Nanobody design against a galactoside O-acetyltransferase

The target is a gammaproteobacterial galactoside O-acetyltransferase, probably YiiD, and this sequence may be just one of its domains: MERYYQFRWEMLRKPLHQPKGSERDAWDAMAHHQMVVDEEGNLVAVGRLYINADNEASIRFMAVDPSVQEKGLGTLMAMTLESVARQEGVKRVTCSAREDAVEFFAKLGFVSQGEITTPQTTPVRHFFDD

The starting nanobody, numbered sequentially rather than by an antibody scheme, is: QVQLQESGGGLVQAGGSLRLSCAASGSSFEIVAMGWYRQAPGKEREFVATIISSGYTKYADSVKGRFTISRDNAKNTVYLQMNSLKPEDTAVYYCAVYDLIRNGYLELRLYWGQGTQVTVSS

The predicted pose of the binder on its target:
């Protein structure tokens, strides 16, 4: 788990000049964590799914190593995390999407919930069809 | 450690069909997701379709309605049925496989096939 949190900090917090520890929160202990490694064992992507007590699910801390040329790792991360949510009986998943990621989530079936929040994000949600 | 064998590529007339196969073999693996990507000359590799072990699927918009992904879990084999083929579908098609690594959290290891050429003539 140390390399998982180090990767999260390097991709999401270090570029914002935030200190070590800012990449973690109290929900990490109860969340579903996912990582993808390449054939050499190098970490190339991470993501987290949290399901709260009201059976509401959210994706956070999604990061793909920018040096990796493969397209679709973000799609895989979202699909596998949503599969966990479906197995737990959740009907929808929410993510806070930065403006440059809204189109990516839209192609996966997420729909904007209308409000931009700070810092420059909007909640997007995918409703599972039956 | 995982070996991928793609097959089913070739030359086809526009409007035709092809079925790609990719069989995964090797020691001690648990395949969570299998998918197809393609790369046309001078372009970046792009996502085509993915299927996970539960049967949940996703397709790129450019192939939705024409391509169907399926898998045989007993054989660790993924298929891509490509119908109504267009010259724009011409590319090397790569199989991608995501193997589960057990270490107390979900860790997936990515493997790529060598690719199979699909050529669609007008």

Every structure and binding effect described here comes from computer modelling, not from measurement.

1. Is p.Thr57Leu worth making in the starting nanobody? Probably, yes: a gain in binding is predicted. Position 57 lies in the binder's CDR2, where threonine only grazes Met79 on a target helix. Leucine is larger and more hydrophobic, yet it makes no more than the same light contact, and the binder's Glu44 stops resting against target Lys71. The contacts do not explain the gain. This design becomes the template, the best so far and the base for further substitutions.

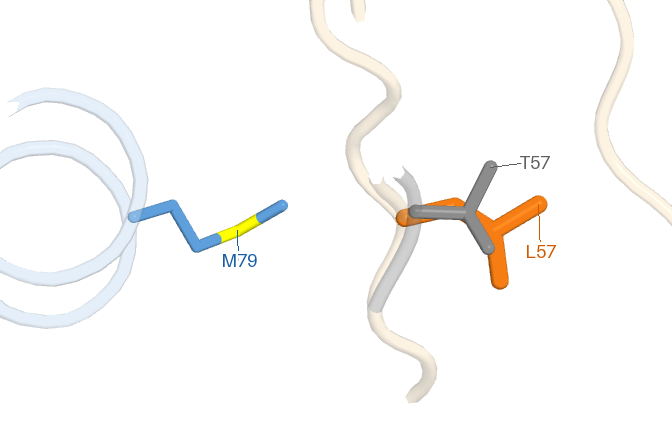
The p.Thr57Leu substitution beside target Met79, with the old side chain gray, the new one orange and target residues blue. Dashes in these pictures mark polar contacts in a single prediction; the description keeps to bonds found in a majority of the models.

2. How does a design with p.Tyr56Arg, p.Leu110Gly and p.Tyr111Lys stack up against the template? It comes out ahead in predicted binding. In CDR2, Arg56 keeps tyrosine's contact with target Met79, turns a hydrogen bond to Glu82 into a salt bridge, and adds hydrogen bonds to the target's His126 and Leu108 backbone. In CDR3, Lys111 gains a salt bridge to target Glu39, while Gly110 preserves the backbone hydrogen bonding to target Val37. Placing positive charges near acidic residues plausibly helps, but no single substitution can be credited. All three carry forward.

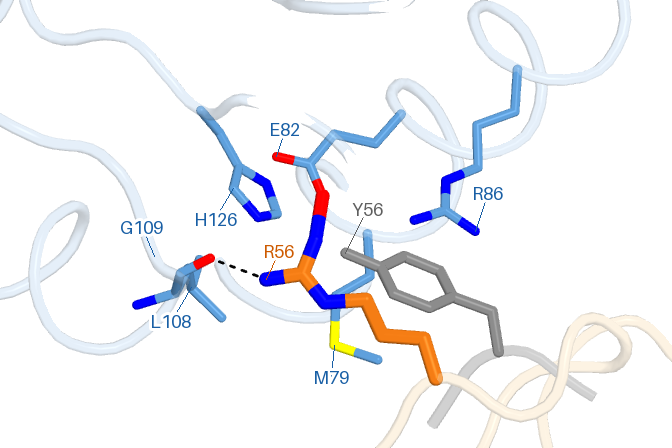
The p.Tyr56Arg substitution with target Met79, Glu82, Arg86, Leu108, Gly109 and His126.

3. Do p.Ser53Arg, p.Ile101Leu and p.Glu107Leu make the binder less effective? Yes, the model expects weaker binding. Binder positions 53 in CDR2 and 101 in CDR3 have no lasting contact with the target before or after, and the new Leu107 lies against target Met35 and Val37 just as glutamate does. Nearby, the binder's Leu108 loses contact with target Gln34 and Leu76, although other contacts appear. The cause is unclear, and the template stays.

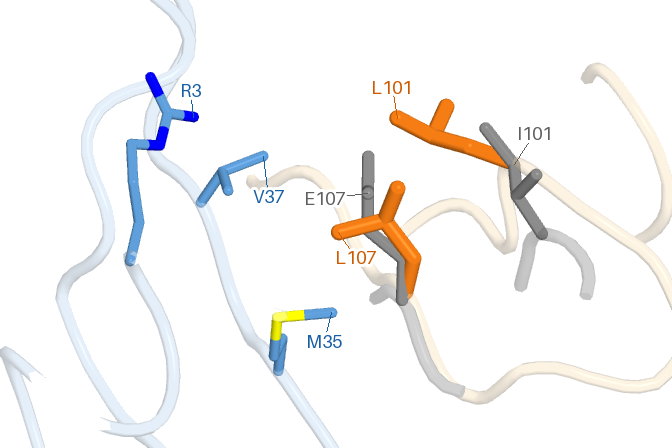
The p.Glu107Leu and p.Ile101Leu substitutions with target Arg3, Met35 and Val37.

4. What do p.Ile52Leu, p.Lys58Arg and p.Leu106Ile do to binding? Together they leave it about unchanged in the prediction. In CDR2, Leu52 reaches target Thr80 as well as Met79, and Arg58 trades contact with target Lys107 for Met79 and a hydrogen bond to the target's Leu108 backbone. In CDR3, Ile106 repeats leucine's contacts. However, binder Arg56 loses its salt bridge to Glu82 and sits near the target's like-charged Arg86. Gains and losses may cancel, and none of the three is kept.

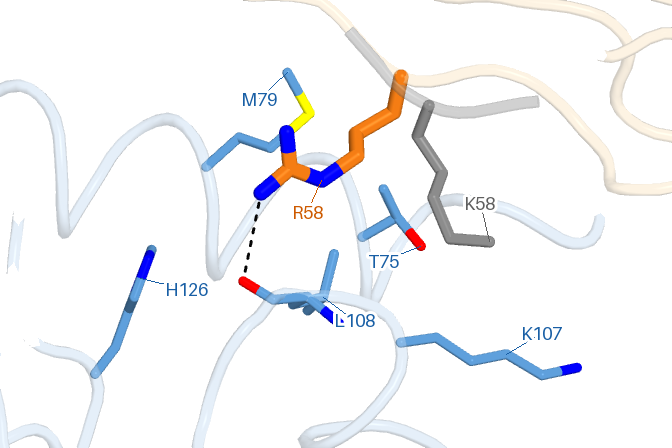
The p.Lys58Arg substitution with target Thr75, Met79, Lys107, Leu108 and His126.

5. Is p.Ile52Leu worth trying on its own? Probably not, as binding is predicted to fall. Leucine again adds target Thr80 to isoleucine's contact with Met79, so touching more residues is no guarantee of improvement. Isoleucine branches closer to the backbone, and that shape may suit this spot better. The other substitutions in design 4 may have masked the cost. Ile52 stays.

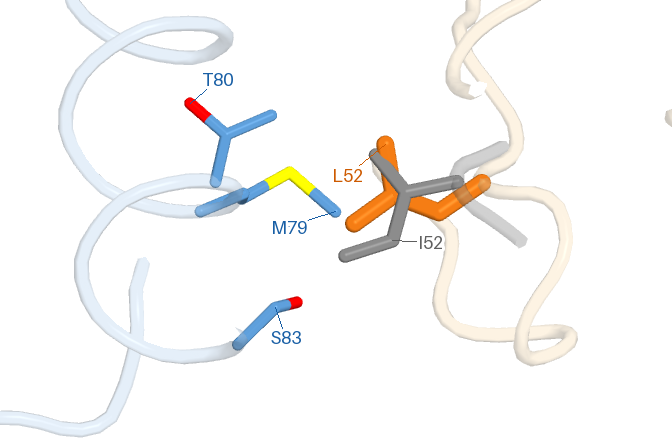
The p.Ile52Leu substitution with target Met79, Thr80 and Ser83.

6. Where do p.Ala33Met, p.Gly110Ser and p.Lys111Asp put the binder relative to the template? Far behind in predicted binding, with no reliable model of the complex. In the template, CDR1 residue Ala33 just brushes target Leu76, and methionine might crowd that spot. Aspartate at 111 would replace the salt bridge to target Glu39 with a meeting of negative charges, while serine adds a side chain at 110. Any of these could contribute, and all are dropped.

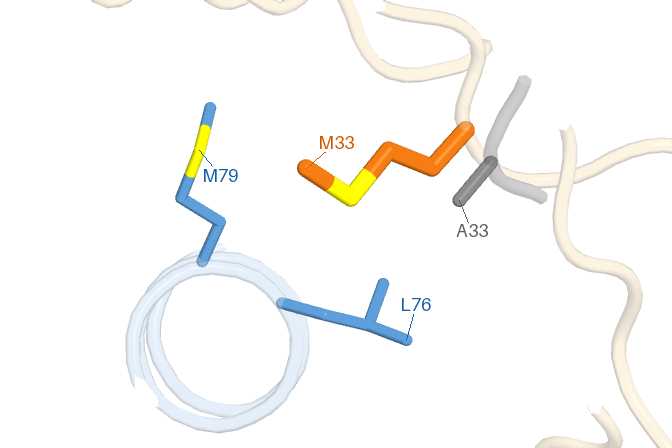
The p.Ala33Met substitution with target Leu76 and Met79.

7. Does p.Leu108Ala weaken the binder's hold on the target? Yes, predicted binding drops sharply, and the model cannot place the binder with confidence. The template's Leu108, in CDR3, hydrogen bonds through its backbone to target Met35 and Val37. Its side chain nestles among Gln34 and Val36 on that strand and Leu76 and Thr80 on a helix. Alanine can offer the same backbone bonds but cannot fill that space, which suggests that leucine is a hydrophobic anchor. It stays.

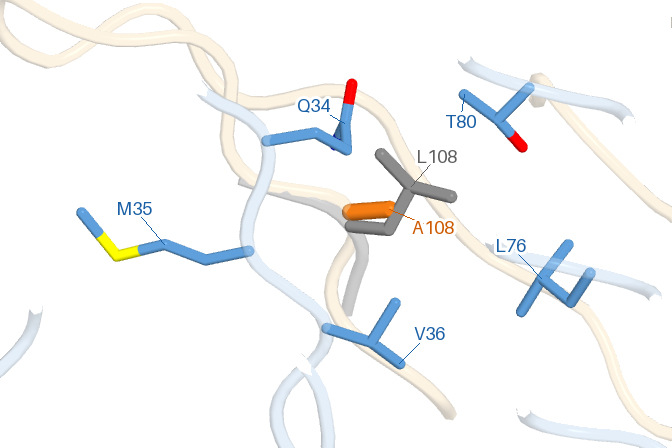
The p.Leu108Ala substitution with target Gln34, Met35, Val36, Leu76 and Thr80.

8. How do p.Ile52Asp, p.Arg56Tyr and p.Gly110Arg affect binding? They severely impair it in the prediction, leaving no dependable bound structure. Aspartate at 52 would press a charge against the target's hydrophobic Met79, and arginine at 110 adds bulk and charge where the binder pairs with target Val37. Tyrosine at 56 gives up the salt bridge to target Glu82, but the starting design accommodates it, so the other two seem likelier causes. The template is unchanged.

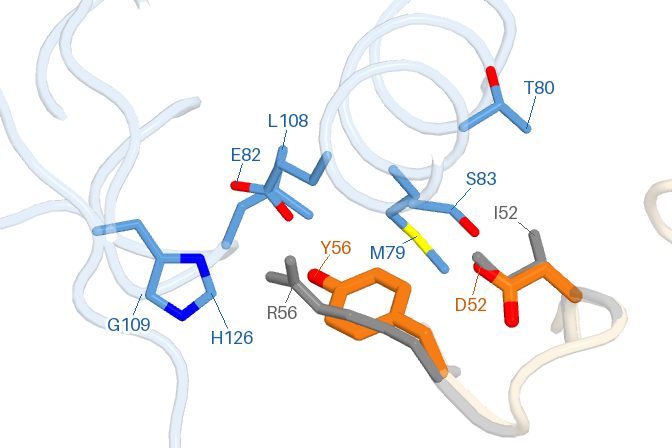
The p.Arg56Tyr and p.Ile52Asp substitutions, laid onto the template's pose, with target Met79, Thr80, Glu82, Ser83, Leu108, Gly109 and His126.

9. Is there anything to gain from p.Leu106Ala? Probably, yes: the model predicts better binding. Like leucine, alanine at this CDR3 position hydrogen bonds through its backbone to target His33 and Met35 and rests against Gln34. The backbone seems to do the work here, as when one β-strand pairs with another. A smaller side chain may let it settle more easily, though the unchanged contacts cannot confirm that. Ala106 joins the template.

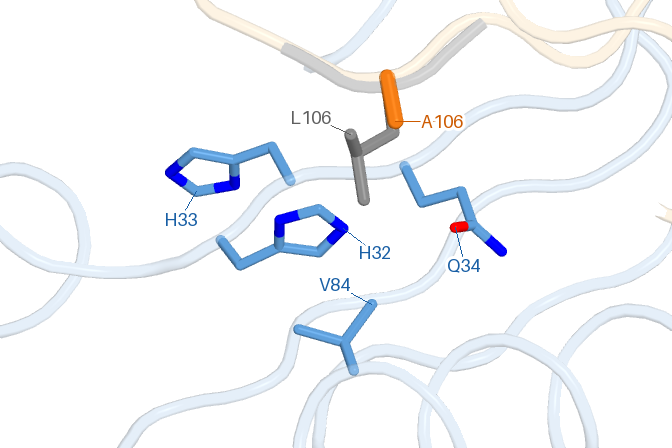
The p.Leu106Ala substitution with target His32, His33, Gln34 and Val84.

10. How does the p.Arg109Asn design compare with the template? It trails in predicted binding. Arg109, in the binder's CDR3, lies against target Val37, whereas the shorter asparagine hardly reaches it. Arginine has a long hydrocarbon stem beneath its charged tip, and losing that cover for the valine may explain the decline. Arg109 is retained.

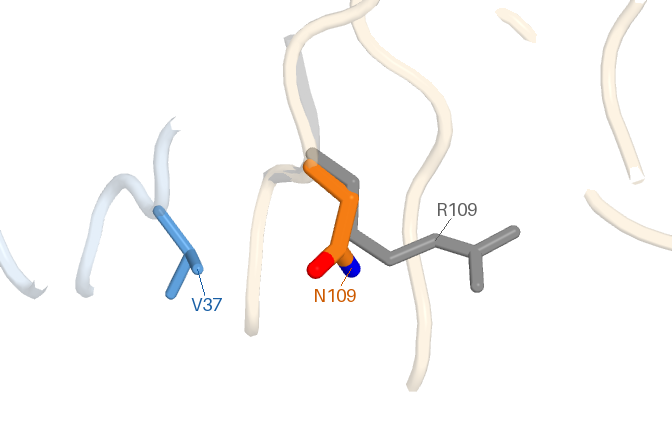
The p.Arg109Asn substitution beside target Val37.

11. Is the binder less effective with p.Ile52Asn? Yes, much less in the prediction, and no credible complex emerges. Asparagine is close to isoleucine in size, but its polar amide is a poor partner for target Met79. Leucine's milder penalty and the result with aspartate in design 8 both fit the idea that position 52 needs a hydrophobic side chain of the proper shape. The template keeps Ile52.

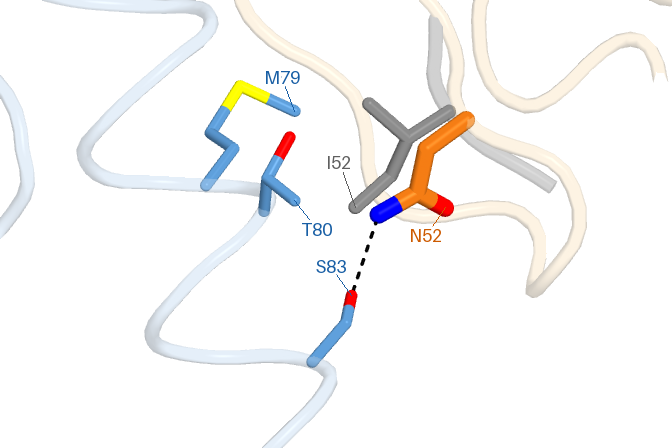
The p.Ile52Asn substitution with target Met79, Thr80 and Ser83.

12. What happens to binding with p.Thr50Val, p.Lys58Phe and p.Tyr98Trp? It is predicted to improve. In CDR2, Phe58 sets an aromatic ring against the same target residues that lysine meets, Thr75, Lys107 and Leu108, while Val50 swaps threonine's firmer contact with Met79 for a light touch on Thr75 and Met79. In CDR3, Trp98 keeps target Leu76 but loses Val36. Binder Glu44 also gains a hydrogen bond to target Gln69. More hydrophobic surface against the helices may help, as may removing a positive charge beside target Lys107, but the contributions cannot be separated. All three enter the template.

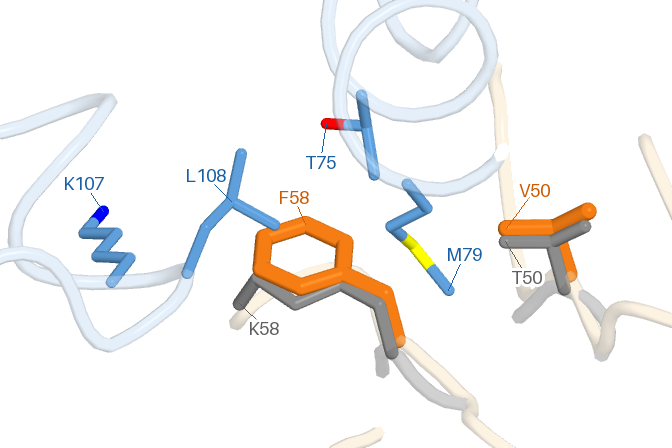
The p.Lys58Phe and p.Thr50Val substitutions with target Thr75, Met79, Lys107 and Leu108.

13. Are p.Glu107Gln, p.Arg109Tyr and p.Gly110Asp worth adding to CDR3? Probably not: a large fall in binding is predicted. Gln107 keeps target Met35 but loses Val37, which Tyr109 still touches. Asp110 retains the backbone pairing and adds contact with target Asp38 and a hydrogen bond to the Glu39 backbone, but it brings its negative charge close to Glu39's. Together with the loss of arginine's positive charge, repulsion at this acidic loop is a plausible cause. None is adopted.

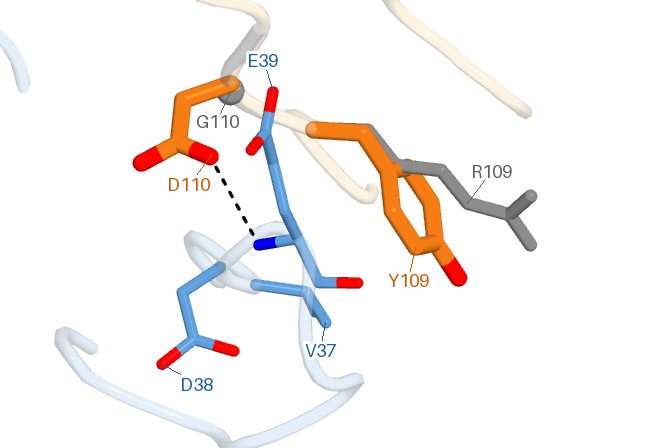
The p.Gly110Asp and p.Arg109Tyr substitutions with target Val37, Asp38 and Glu39.

14. How does p.Trp98Glu measure up against the template? It falls far behind in predicted binding, and the binder's position becomes uncertain. Tryptophan at 98, like tyrosine before it, leans on target Leu76. Glutamate removes the aromatic surface and would put a charge in hydrophobic surroundings, probably at a high cost in lost hydration. Trp98 remains.

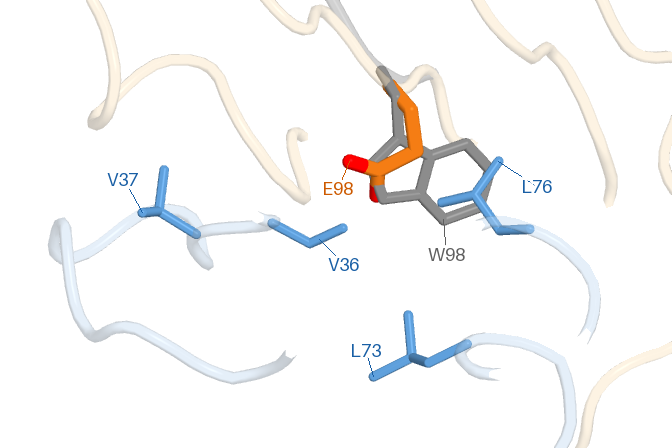
The p.Trp98Glu substitution, laid onto the template's pose, with target Val36, Val37, Leu73 and Leu76.

15. Does p.Leu57Val make the binder less effective? No, it is expected to bind about equally well. Valine skims target Met79 just as leucine does, and the distant hydrogen bond from binder Glu44 to target Gln69 disappears without evident cost. Together with design 1, this hints that hydrophobic character matters more than size at 57. The template keeps leucine.

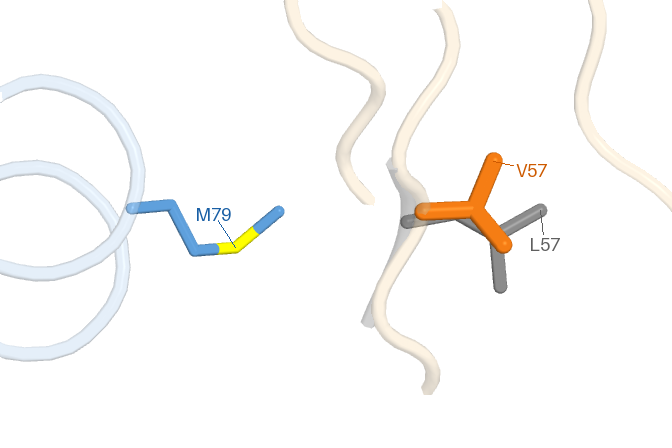
The p.Leu57Val substitution beside target Met79.

16. What effect do p.Arg102Asn, p.Ala106Asn and p.Gly110Lys have on binding? They are predicted to impair it greatly. Binder position 102 has no persistent target contact either way. Asn106 keeps the backbone bond to target Met35 but loses the one to His33, bonding to Gln34 instead. Lys110 gains a salt bridge to target Glu70, while binder Trp112 loses its side-chain contact with Glu39 and binder Arg56 approaches target Arg86. Disturbed strand pairing may outweigh the new salt bridge, though no substitution is isolated. All are discarded.

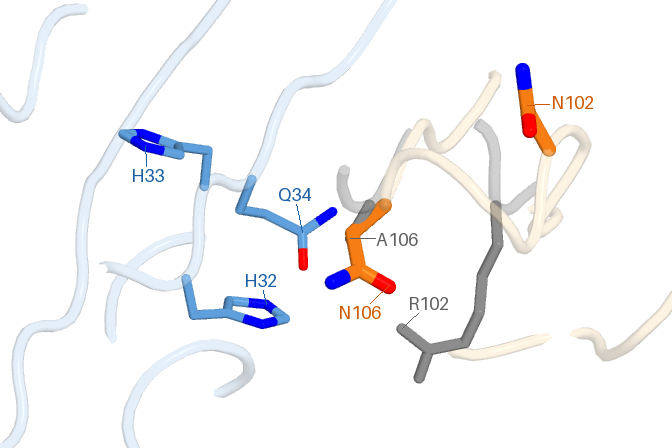
The p.Ala106Asn and p.Arg102Asn substitutions with target His32, His33 and Gln34.

17. Is p.Arg56Gly worth making? Not for binding, where little change is expected. Glycine gives up the salt bridge to target Glu82, the hydrogen bond to the target's Leu108 backbone and most of the contact with Met79. Binder Ser54 gains a hydrogen bond to target Ser83, which may partly compensate. For all its contacts, arginine appears dispensable in this template, a caution against crediting it for design 2. With no gain on offer, Arg56 stays.

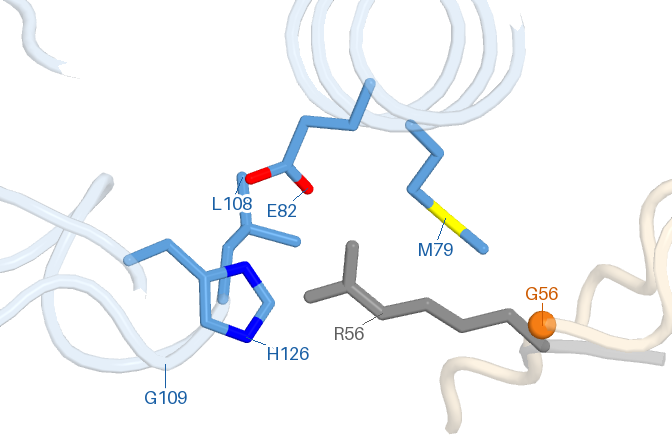
The p.Arg56Gly substitution with target Met79, Glu82, Leu108, Gly109 and His126.

The best overall is design 12, with a confidently modelled interface and far better predicted binding than the starting nanobody. It carries p.Thr50Val, p.Tyr56Arg, p.Thr57Leu, p.Lys58Phe, p.Tyr98Trp, p.Leu106Ala, p.Leu110Gly and p.Tyr111Lys.

Its sequence is: QVQLQESGGGLVQAGGSLRLSCAASGSSFEIVAMGWYRQAPGKEREFVAVIISSGRLFYADSVKGRFTISRDNAKNTVYLQMNSLKPEDTAVYYCAVWDLIRNGYAELRGKWGQGTQVTVSS

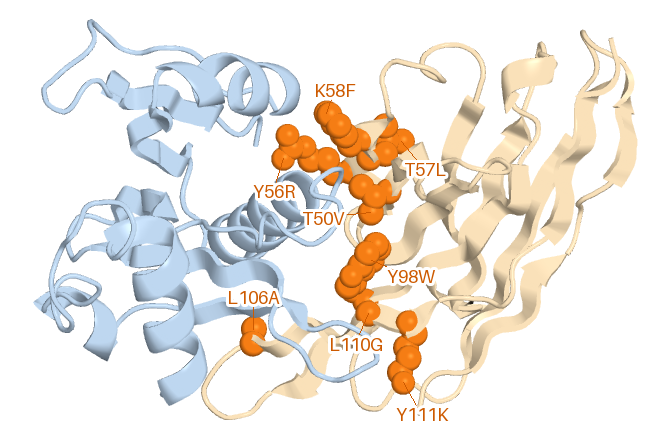
The whole final complex, with the target pale blue, the binder pale orange and the side chains that differ from the start as orange spheres.

For this target, the predictions favor a CDR3 that pairs with the strand from His33 to Val37 through the backbone of binder positions 106, 108 and 110. The side chains need different things: alanine does better than leucine at 106, the bulk of leucine is needed at 108, and arginine beats asparagine at 109. Glycine is the safest choice at 110. Every design with a polar or charged residue there fares much worse, though always with other substitutions present.

Against the target's helices, the predictions favor hydrophobic side chains on the binder: isoleucine at 52 facing Met79, an aromatic ring at 98 facing Leu76, and leucine or valine at 57. Val50, Phe58 and Lys111, the last opposite target Glu39, are supported only as parts of combinations, and position 56 is tolerant. The changes to avoid are shrinking binder Leu108, placing polar or charged groups at 52 or an acid at 98, and, more tentatively, bringing negative charge up to the target's Asp38 and Glu39.